Client: The target is an M15 family metallopeptidase from Niabella, possibly one domain of it.
Target sequence: MTDNEVLAIYGSPGNTNNFTQILAPFPLVIAWDKNVLVQKLTCHKKIAQPLLNVLKDLLSTYGKKRLRELHIDYYGGLYNLRKMRGSATRWSRHSWAIAIDLDPERNLLREDHTTARFARSEYKPMIDIFYRHGFVGYGPEQDYDWMHFEIGI
Starting nanobody, numbered sequentially along the chain: QVQLQESGGGLEQPGGSLRLSCATSGVILSESVIGWYRQAPGKQRELVATFFPGGSTAYADFVEGRFTISRDNAKNTVYLQMNGLRPEDTAVYYCHALAYSPRRGRYLRYWGQGTQVTVSS

A model of the two together, with the target as the first chain:
Amino acid sequence: MTDNEVLAIYGSPGNTNNFTQILAPFPLVIAWDKNVLVQKLTCHKKIAQPLLNVLKDLLSTYGKKRLRELHIDYYGGLYNLRKMRGSATRWSRHSWAIAIDLDPERNLLREDHTTARFARSEYKPMIDIFYRHGFVGYGPEQDYDWMHFEIGI
Amino acid sequence: QVQLQESGGGLEQPGGSLRLSCATSGVILSESVIGWYRQAPGKQRELVATFFPGGSTAYADFVEGRFTISRDNAKNTVYLQMNGLRPEDTAVYYCHALAYSPRRGRYLRYWGQGTQVTVSS
Repeated sequence: MTDNEVLAIYGSPGNTNNFTQILAPFPLVIAWDKNVLVQKLTCHKKIAQPLLNVLKDLLSTYGKKRLRELHIDYYGGLYNLRKMRGSATRWSRHSWAIAIDLDPERNLLREDHTTARFARSEYKPMIDIFYRHGFVGYGPEQDYDWMHFEIGI
Repeated sequence: QVQLQESGGGLEQPGGSLRLSCATSGVILSESVIGWYRQAPGKQRELVATFFPGGSTAYADFVEGRFTISRDNAKNTVYLQMNGLRPEDTAVYYCHALAYSPRRGRYLRYWGQGTQVTVSS
């Protein structure tokens, strides 16, 4: 999606009146504090049901044990009002609460498909689950920031 | 082979209605994300409405409750019911799908050829 398309559908960045909470069907590990679990996630209300469906399909496809082993349940953030790295004018898609980061430790910003964990074949079902529900990954689209999935429709 | 074919465009008066159809083939419609886009001359393409596989929908703010996207899985068809038409709705309307390609082993974006909607002033 272009920035103009995002504004037309999702409104202004940082407008918390457009946000809601969903209850994930499994707890996620806070990626920067692994002793902390979160299950209530704040997201844009217009993506709440698609995002919940992603999480349900992840659980049914992998199960809790396999999600943990693959670090798919490692939560890297969702809402964060900030500019894109390297830009003074463009908002990060996290500013609309329409993007989720997973497992940032093994999927660093500048890693490409040769090093990023989510580029490996065992993660193909996870990537397909996101795409099935209208999300796109910066990894499959641009071959960087493989942690990042955002609404693409 | 994935194909999207729009129909139902035409000339209409302000306040009038049109129903656009998008006939799909080569995709599993119930597992695809379907959208309607529009492009007026000299303007950028803009997203109008999205239908997600789980049945939820999203609309651009400029729709203002006037348009309804719907899906008929049995007929492999997606619709855009357009009511309260305005001259600024004049554009080519495109069906768009984010759908799994078995041949390529990944999700791809697909576009129809478009249907013209003209609302007189």
Every structure and every change in binding discussed here is a computer model's prediction; none of it has been measured. Round one is a single swap in CDR2: leucine in place of Ala58. What does it do?

Consultant: Ala58 only grazes the target's Ile9. The swap is predicted to be advantageous, by a plain margin, so it joins the reference. Leu58 now rests against the target's Lys46, while the nanobody's Asp61 loses a backbone hydrogen bond to the target's Ala8. The likely reason is size: leucine offers more nonpolar surface than alanine.

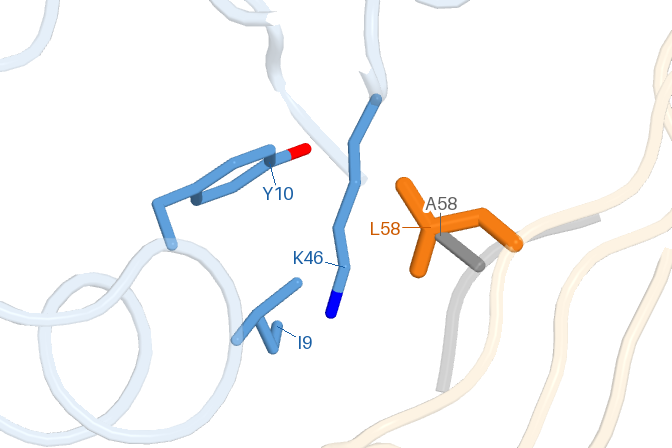
Leucine in place of Ala58, with the target's Ile9, Tyr10 and Lys46; the old side chain is gray, the new one orange and the target's residues blue. Dashes in these pictures mark polar contacts in a single prediction; the text goes by what most predictions agree on, which may be fewer bonds.

Client: With Leu58 in place, the next round pairs tyrosine in place of Phe52, in CDR2, with asparagine in place of Tyr100, in CDR3.

Consultant: Phe52 lies against the target's Pro50 and His133. Tyr100 makes only marginal contact with the target's Lys124 and Asp128. Together the swaps are predicted to be severely damaging, and the reference stands. The model can't place this variant reliably, so there are no new contacts to interpret, and the pair doesn't show which swap is at fault.

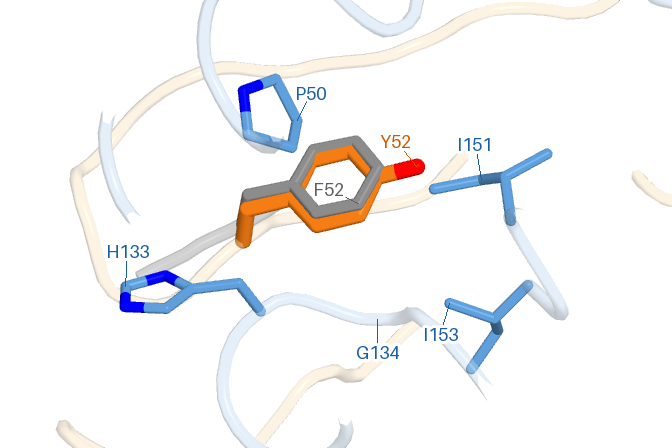
Tyrosine in place of Phe52, with the target's Pro50, His133, Gly134, Ile151 and Ile153.

Client: Now one swap in CDR3: methionine in place of Tyr107.

Consultant: Tyr107 packs against three target residues: Asp128, Tyr131 and Arg132. Replacing it is predicted to be severely damaging, so the reference keeps tyrosine. Again the model settles on no trustworthy arrangement. Methionine is nonpolar and flexible, with neither ring nor hydroxyl, and probably can't stand in for tyrosine beside this mix of charged and aromatic neighbors.

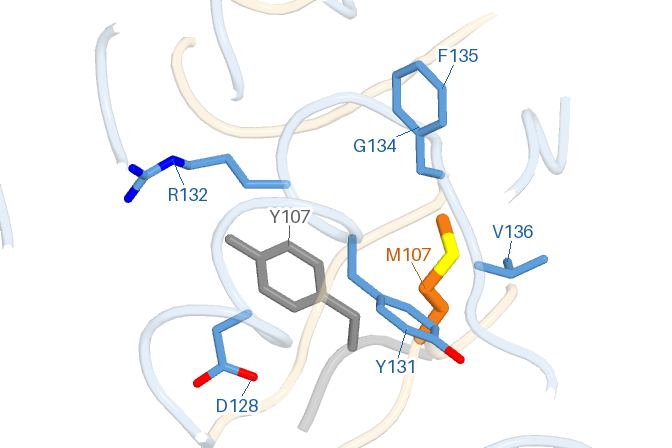
Methionine in place of Tyr107, laid onto the earlier design's pose, with the target's Asp128, Tyr131, Arg132, Gly134, Phe135 and Val136.

Client: Next, aspartate in place of Gly54 in CDR2, together with histidine in place of Arg109 in CDR3.

Consultant: Gly54 lightly brushes the target's Asn53. Arg109 does more, its side chain hydrogen-bonding to the backbone of the target's Gly152. The model expects large damage from the pair, and nothing carries forward. No dependable complex emerges. Histidine is shorter than arginine and may not keep that hydrogen bond, but the new aspartate could be equally responsible.

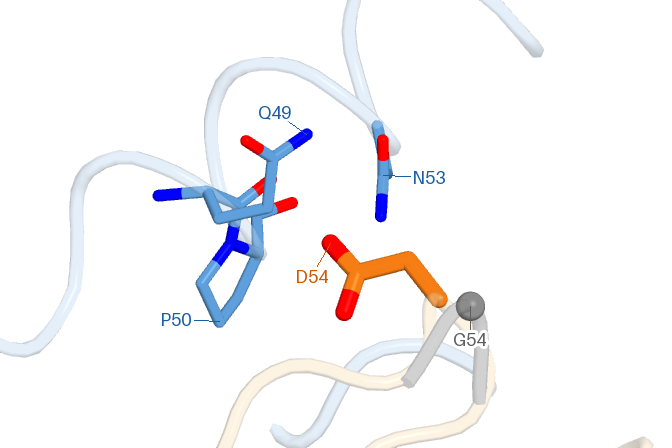
Aspartate in place of Gly54, laid onto the earlier design's pose, with the target's Gln49, Pro50 and Asn53.

Client: What if methionine goes in place of Ile34, in CDR1, and alanine in place of Leu58?

Consultant: Ile34 has no steady contact with the target, whereas Leu58 packs on the target's Lys46. This round is predicted to be heavily damaging, and the reference is unchanged. The variant's pose is too uncertain to read. Losing leucine's nonpolar bulk fits the first round's result, though methionine at 34 may add to the harm.

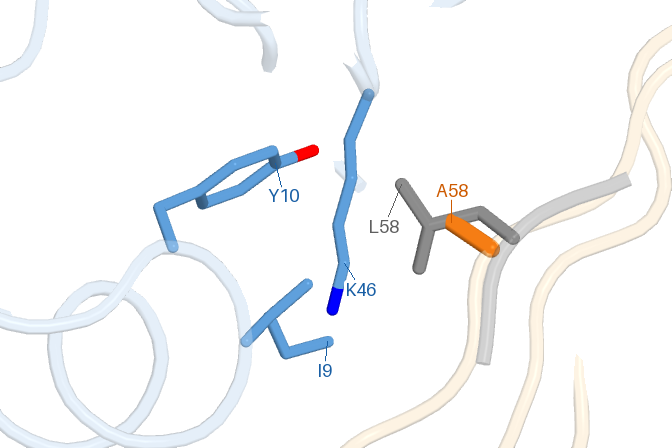
Alanine in place of Leu58, with the target's Ile9, Tyr10 and Lys46.

Client: Back to CDR3 for one swap, phenylalanine in place of Leu98.

Consultant: Leu98 sits against the target's Gly134. Phenylalanine is predicted to be plainly advantageous and enters the reference. Phe98 keeps Gly134 and adds the target's Tyr131 and Ile153. Its broader aromatic surface probably suits this largely nonpolar patch.

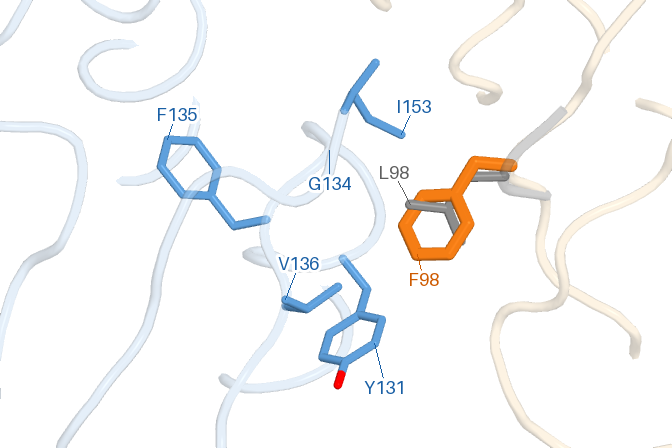
Phenylalanine in place of Leu98, with the target's Tyr131, Gly134, Phe135, Val136 and Ile153.

Client: With Phe98 aboard, the following round puts alanine in place of Val33, in CDR1, and asparagine in place of Ser56, in CDR2.

Consultant: Val33 contacts the target's His133 and Ile153, and Ser56 lies on the target's Gln49. The two swaps together are predicted to be very damaging, so neither is kept. No confident complex is modelled. Alanine's smaller side chain may leave Ile153 less well covered, but asparagine's share can't be separated out.

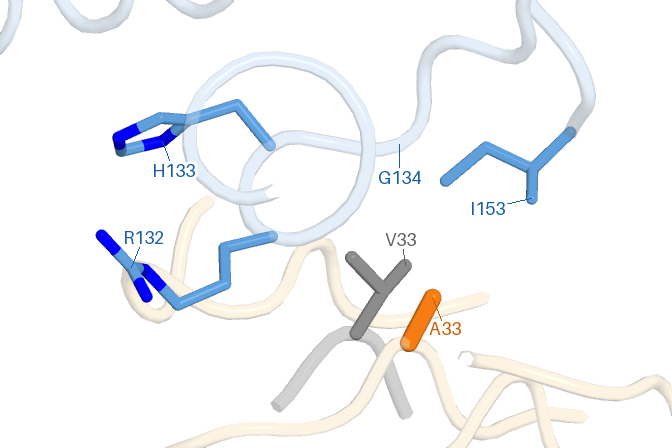
Alanine in place of Val33, with the target's Arg132, His133, Gly134 and Ile153.

Client: Then serine in place of Pro53, in CDR2, with leucine in place of Tyr100, in CDR3.

Consultant: Pro53 packs on the target's Arg132; Tyr100 still has only its faint touch on Lys124 and Asp128. The pair is predicted to be tolerated, with binding about level, and the reference stays as it was. Ser53 stays against Arg132, and its side chain hydrogen-bonds to that residue's backbone and to His133. Phe98 also reaches the target's Val136. Against that, Leu100 has no steady contact and Tyr59 loses a backbone hydrogen bond to Lys46. These gains and losses may simply offset one another.

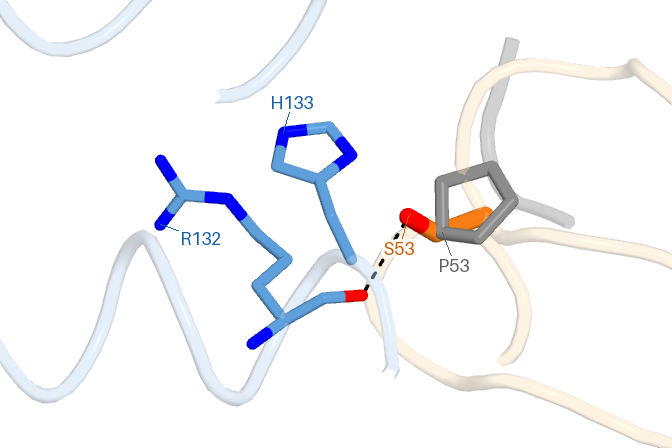
Serine in place of Pro53, with the target's Arg132 and His133.

Client: A single CDR3 swap now: glutamate in place of Leu108.

Consultant: Leu108 has no steady contact with the target. The swap is predicted to be neutral, and the reference keeps leucine. Glu108 makes no steady contact either, which probably explains why even a new negative charge matters so little.

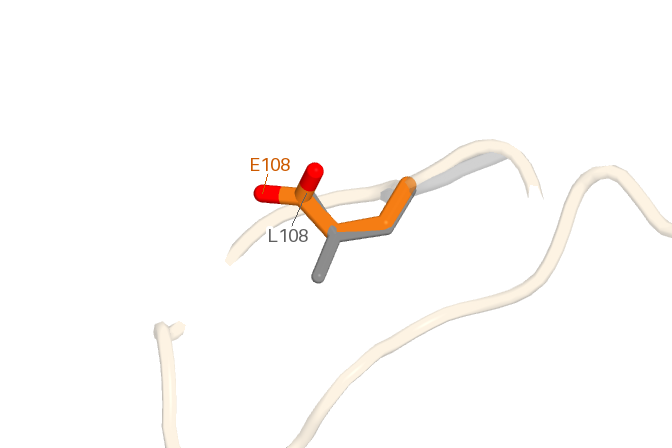
Glutamate in place of Leu108, with no target residue close enough to be drawn.

Client: How about arginine in place of Ser56 along with phenylalanine in place of Tyr107?

Consultant: Ser56 touches the target's Gln49, and Tyr107 covers Asp128, Tyr131 and Arg132. The forecast is strongly damaging, and both original residues stay. The model again lacks a reliable pose. Phenylalanine differs from tyrosine only by the missing hydroxyl, so that group may matter, but the bulky, charged arginine is just as plausible a cause.

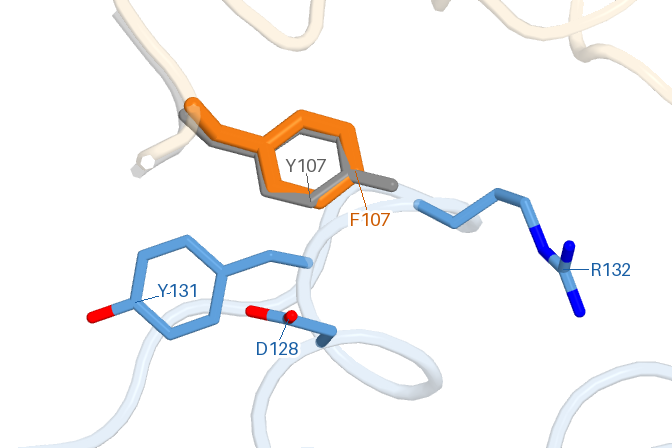
Phenylalanine in place of Tyr107, laid onto the earlier design's pose, with the target's Asp128, Tyr131 and Arg132.

Client: Position 52 again, alone this time: isoleucine in place of Phe52.

Consultant: In the current reference, Phe52 packs on the target's Pro50 and Ile151. Isoleucine is predicted to be severely damaging, and phenylalanine stays. No clear binding arrangement survives. Since isoleucine is also nonpolar, the missing aromatic ring is the likelier problem.

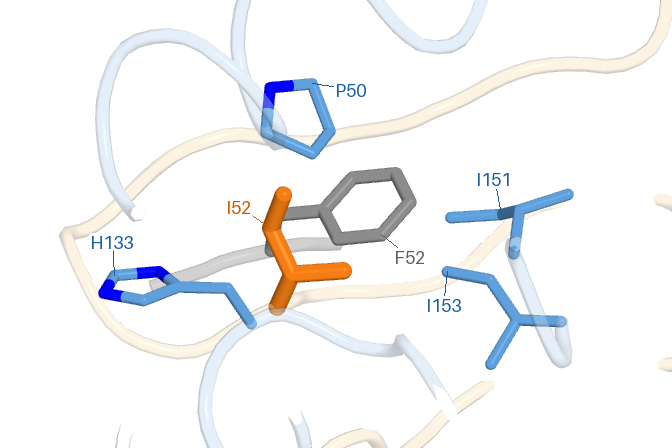
Isoleucine in place of Phe52, with the target's Pro50, His133, Ile151 and Ile153.

Client: Two CDR2 swaps next: leucine in place of Pro53 and methionine in place of Leu58.

Consultant: Pro53 rests on the target's Arg132. Leu58 now packs on Ile9, Tyr10 and Lys46. The combination is predicted to be damaging, plainly but not drastically, and isn't adopted. Leu53 packs on Arg132 and His133, and its backbone hydrogen-bonds to the target's Asn53; Met58 touches the same three residues as Leu58. The contacts therefore don't explain the loss.

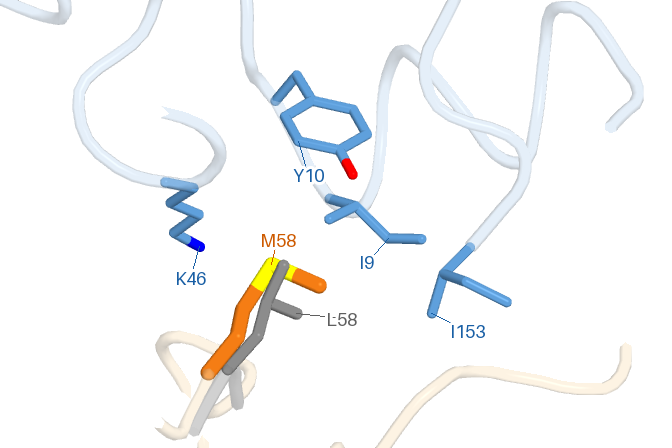
Methionine in place of Leu58, with the target's Ile9, Tyr10, Lys46 and Ile153.

Client: And in CDR3, serine in place of Gly105 with leucine in place of Tyr107?

Consultant: Gly105 makes a backbone hydrogen bond to the target's Lys124, while Tyr107 holds its place against Asp128, Tyr131 and Arg132. Large damage is predicted, and the reference doesn't move. The pose can't be trusted in detail. Leucine lacks tyrosine's ring and polar group, a likely handicap, though serine's part is unknown.

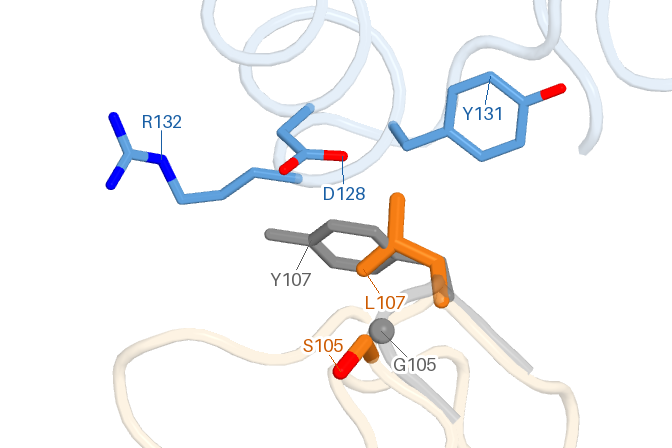
Leucine in place of Tyr107 and serine in place of Gly105, laid onto the earlier design's pose, with the target's Asp128, Tyr131 and Arg132.

Client: Keep that serine in place of Gly105, but try glutamate in place of Tyr107.

Consultant: The residues being replaced have the same contacts as in the previous round. This version too is predicted to be highly damaging and is left out of the reference. No firm complex is modelled. Glutamate would bring a negative charge near the target's Asp128, which may repel it, but serine is again a confounder.

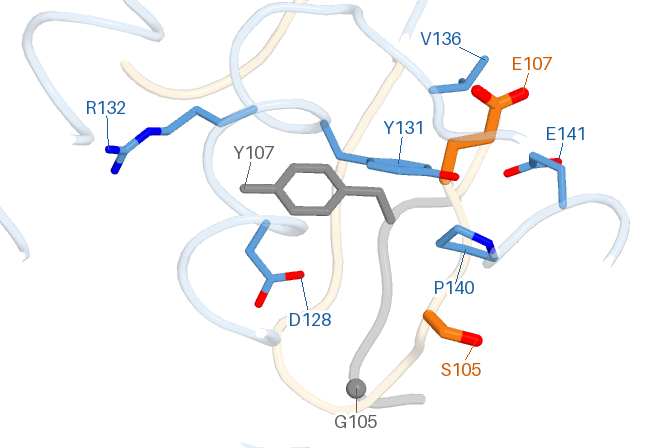
Glutamate in place of Tyr107 and serine in place of Gly105, laid onto the earlier design's pose, with the target's Asp128, Tyr131, Arg132, Val136, Pro140 and Glu141.

Client: In CDR2, valine in place of Pro53 joins alanine in place of Ser56.

Consultant: Pro53 packs on the target's Arg132, and Ser56 on Gln49. This pair is predicted to be strongly advantageous, and both swaps enter the reference. Val53 touches His133 as well as Arg132, and Ala56 stays on Gln49. Compact nonpolar side chains may suit this edge, but the credit can't be divided, and the modest contact changes don't account for so large a gain.

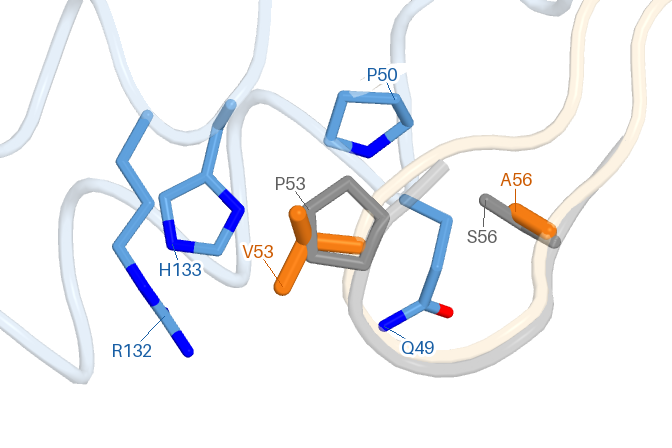
Valine in place of Pro53 and alanine in place of Ser56, with the target's Gln49, Pro50, Arg132 and His133.

Client: Working from Val53 and Ala56, consider histidine in place of Leu58.

Consultant: Leu58 packs on the target's Ile9, Tyr10 and Lys46. Histidine is predicted to be severely damaging, so leucine remains. The whole pose shifts: His58 only skims Lys46, Val53 loses His133 and Ala56 loses Gln49. Histidine is more polar than leucine and probably a poor substitute in this nonpolar contact.

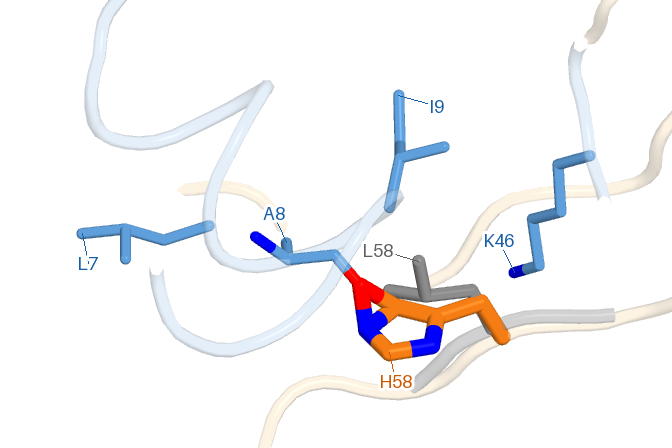
Histidine in place of Leu58, with the old binder laid onto the new pose and the target's Leu7, Ala8, Ile9 and Lys46.

Client: Tyrosine in place of Phe52 returns, now without a partner.

Consultant: Phe52 sits on the target's Pro50 and Ile151. By itself, the swap is predicted to be tolerated, with no real change, and the reference keeps phenylalanine. Tyr52 retains both contacts, and its side chain hydrogen-bonds to the backbone of Ile153, which His96 now also packs against. Meanwhile Thr50 loses Ile153, Leu58 loses Tyr10 and Tyr59 loses its backbone hydrogen bond to Lys46. The new polar contact may just balance those losses.

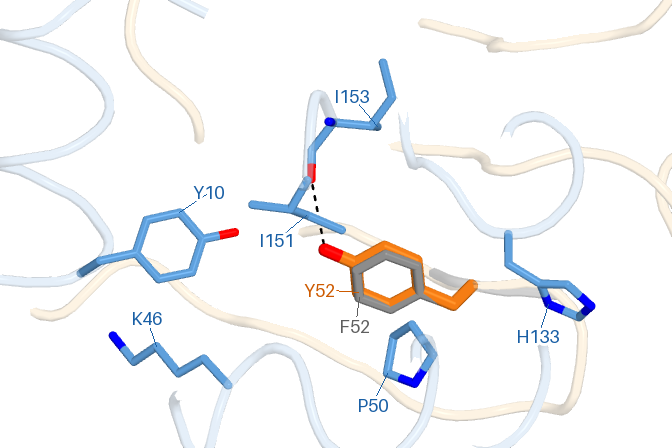
Tyrosine in place of Phe52, with the target's Tyr10, Lys46, Pro50, His133, Ile151 and Ile153.

Client: One more at position 58: isoleucine in place of Leu58.

Consultant: Leu58 still covers Ile9, Tyr10 and Lys46. The swap is predicted to be severely damaging, and the reference holds. Ile58 keeps Tyr10 and Lys46 but loses Ile9. The two side chains are equally large and nonpolar, so their different branching is the probable reason.

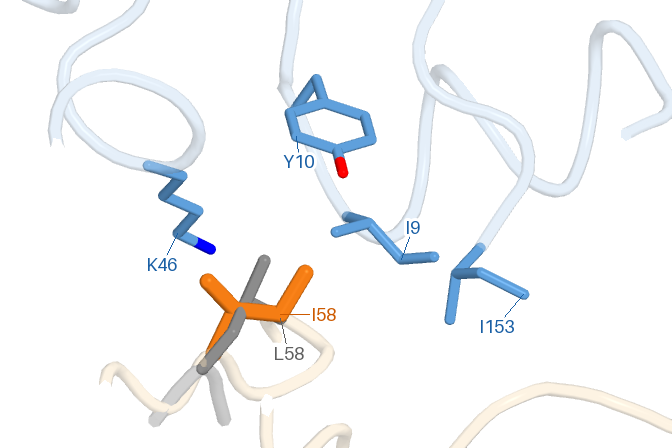
Isoleucine in place of Leu58, with the target's Ile9, Tyr10, Lys46 and Ile153.

Client: Which design comes out best, then?

Consultant: The reference carrying Leu58, Phe98, Val53 and Ala56, predicted to bind far better than the starting nanobody.
Best design: QVQLQESGGGLEQPGGSLRLSCATSGVILSESVIGWYRQAPGKQRELVATFFVGGATLYADFVEGRFTISRDNAKNTVYLQMNGLRPEDTAVYYCHAFAYSPRRGRYLRYWGQGTQVTVSS

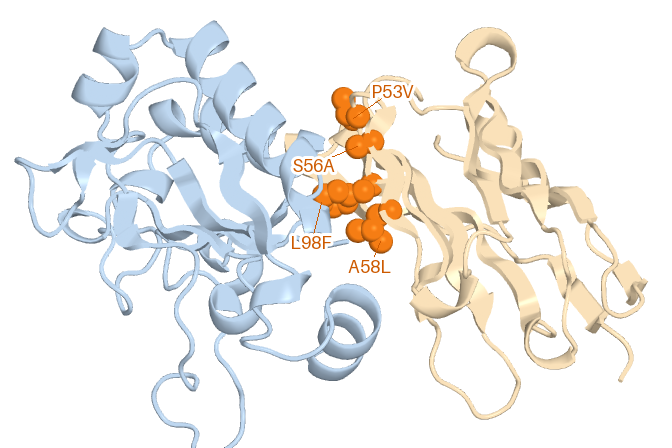
The whole final complex, with the target pale blue, the binder pale orange and the side chains that differ from the start shown as orange spheres.

Client: So what does this target want from a binder?

Consultant: The predictions favor nonpolar and aromatic side chains at a few key positions. At 58, leucine suits the patch formed by Ile9, Tyr10 and Lys46. Isoleucine and histidine are each predicted to be damaging there; alanine is weaker, and methionine did poorly only alongside Leu53. Position 52 wants an aromatic ring over Pro50 and Ile151: phenylalanine or tyrosine serves, isoleucine doesn't. At 98, phenylalanine is favored over leucine against Tyr131, Gly134 and Ile153.

Tyr107 deserves protection beside Asp128, Tyr131 and Arg132. Methionine alone is predicted to be ruinous, while phenylalanine, leucine and glutamate failed only in pairs. Valine at 53 with alanine at 56 is favored as a pair. Serine at 53 is tolerated alongside Leu100, so that position isn't strictly nonpolar.

Other advice is more tentative. Keep Val33 on His133 and Ile153, Gly105 for its backbone hydrogen bond to Lys124, and Arg109 for its side-chain hydrogen bond to the backbone of Gly152; each was changed only in a failing pair. The modelled salt bridges from the binder's Glu31 to Arg132 and Asp61 to Lys46 look worth keeping, though no swap tests them. Position 108, without steady contact, seems freer to vary. Above all, avoid giving up leucine at 58, the aromatic ring at 52 or the tyrosine at 107.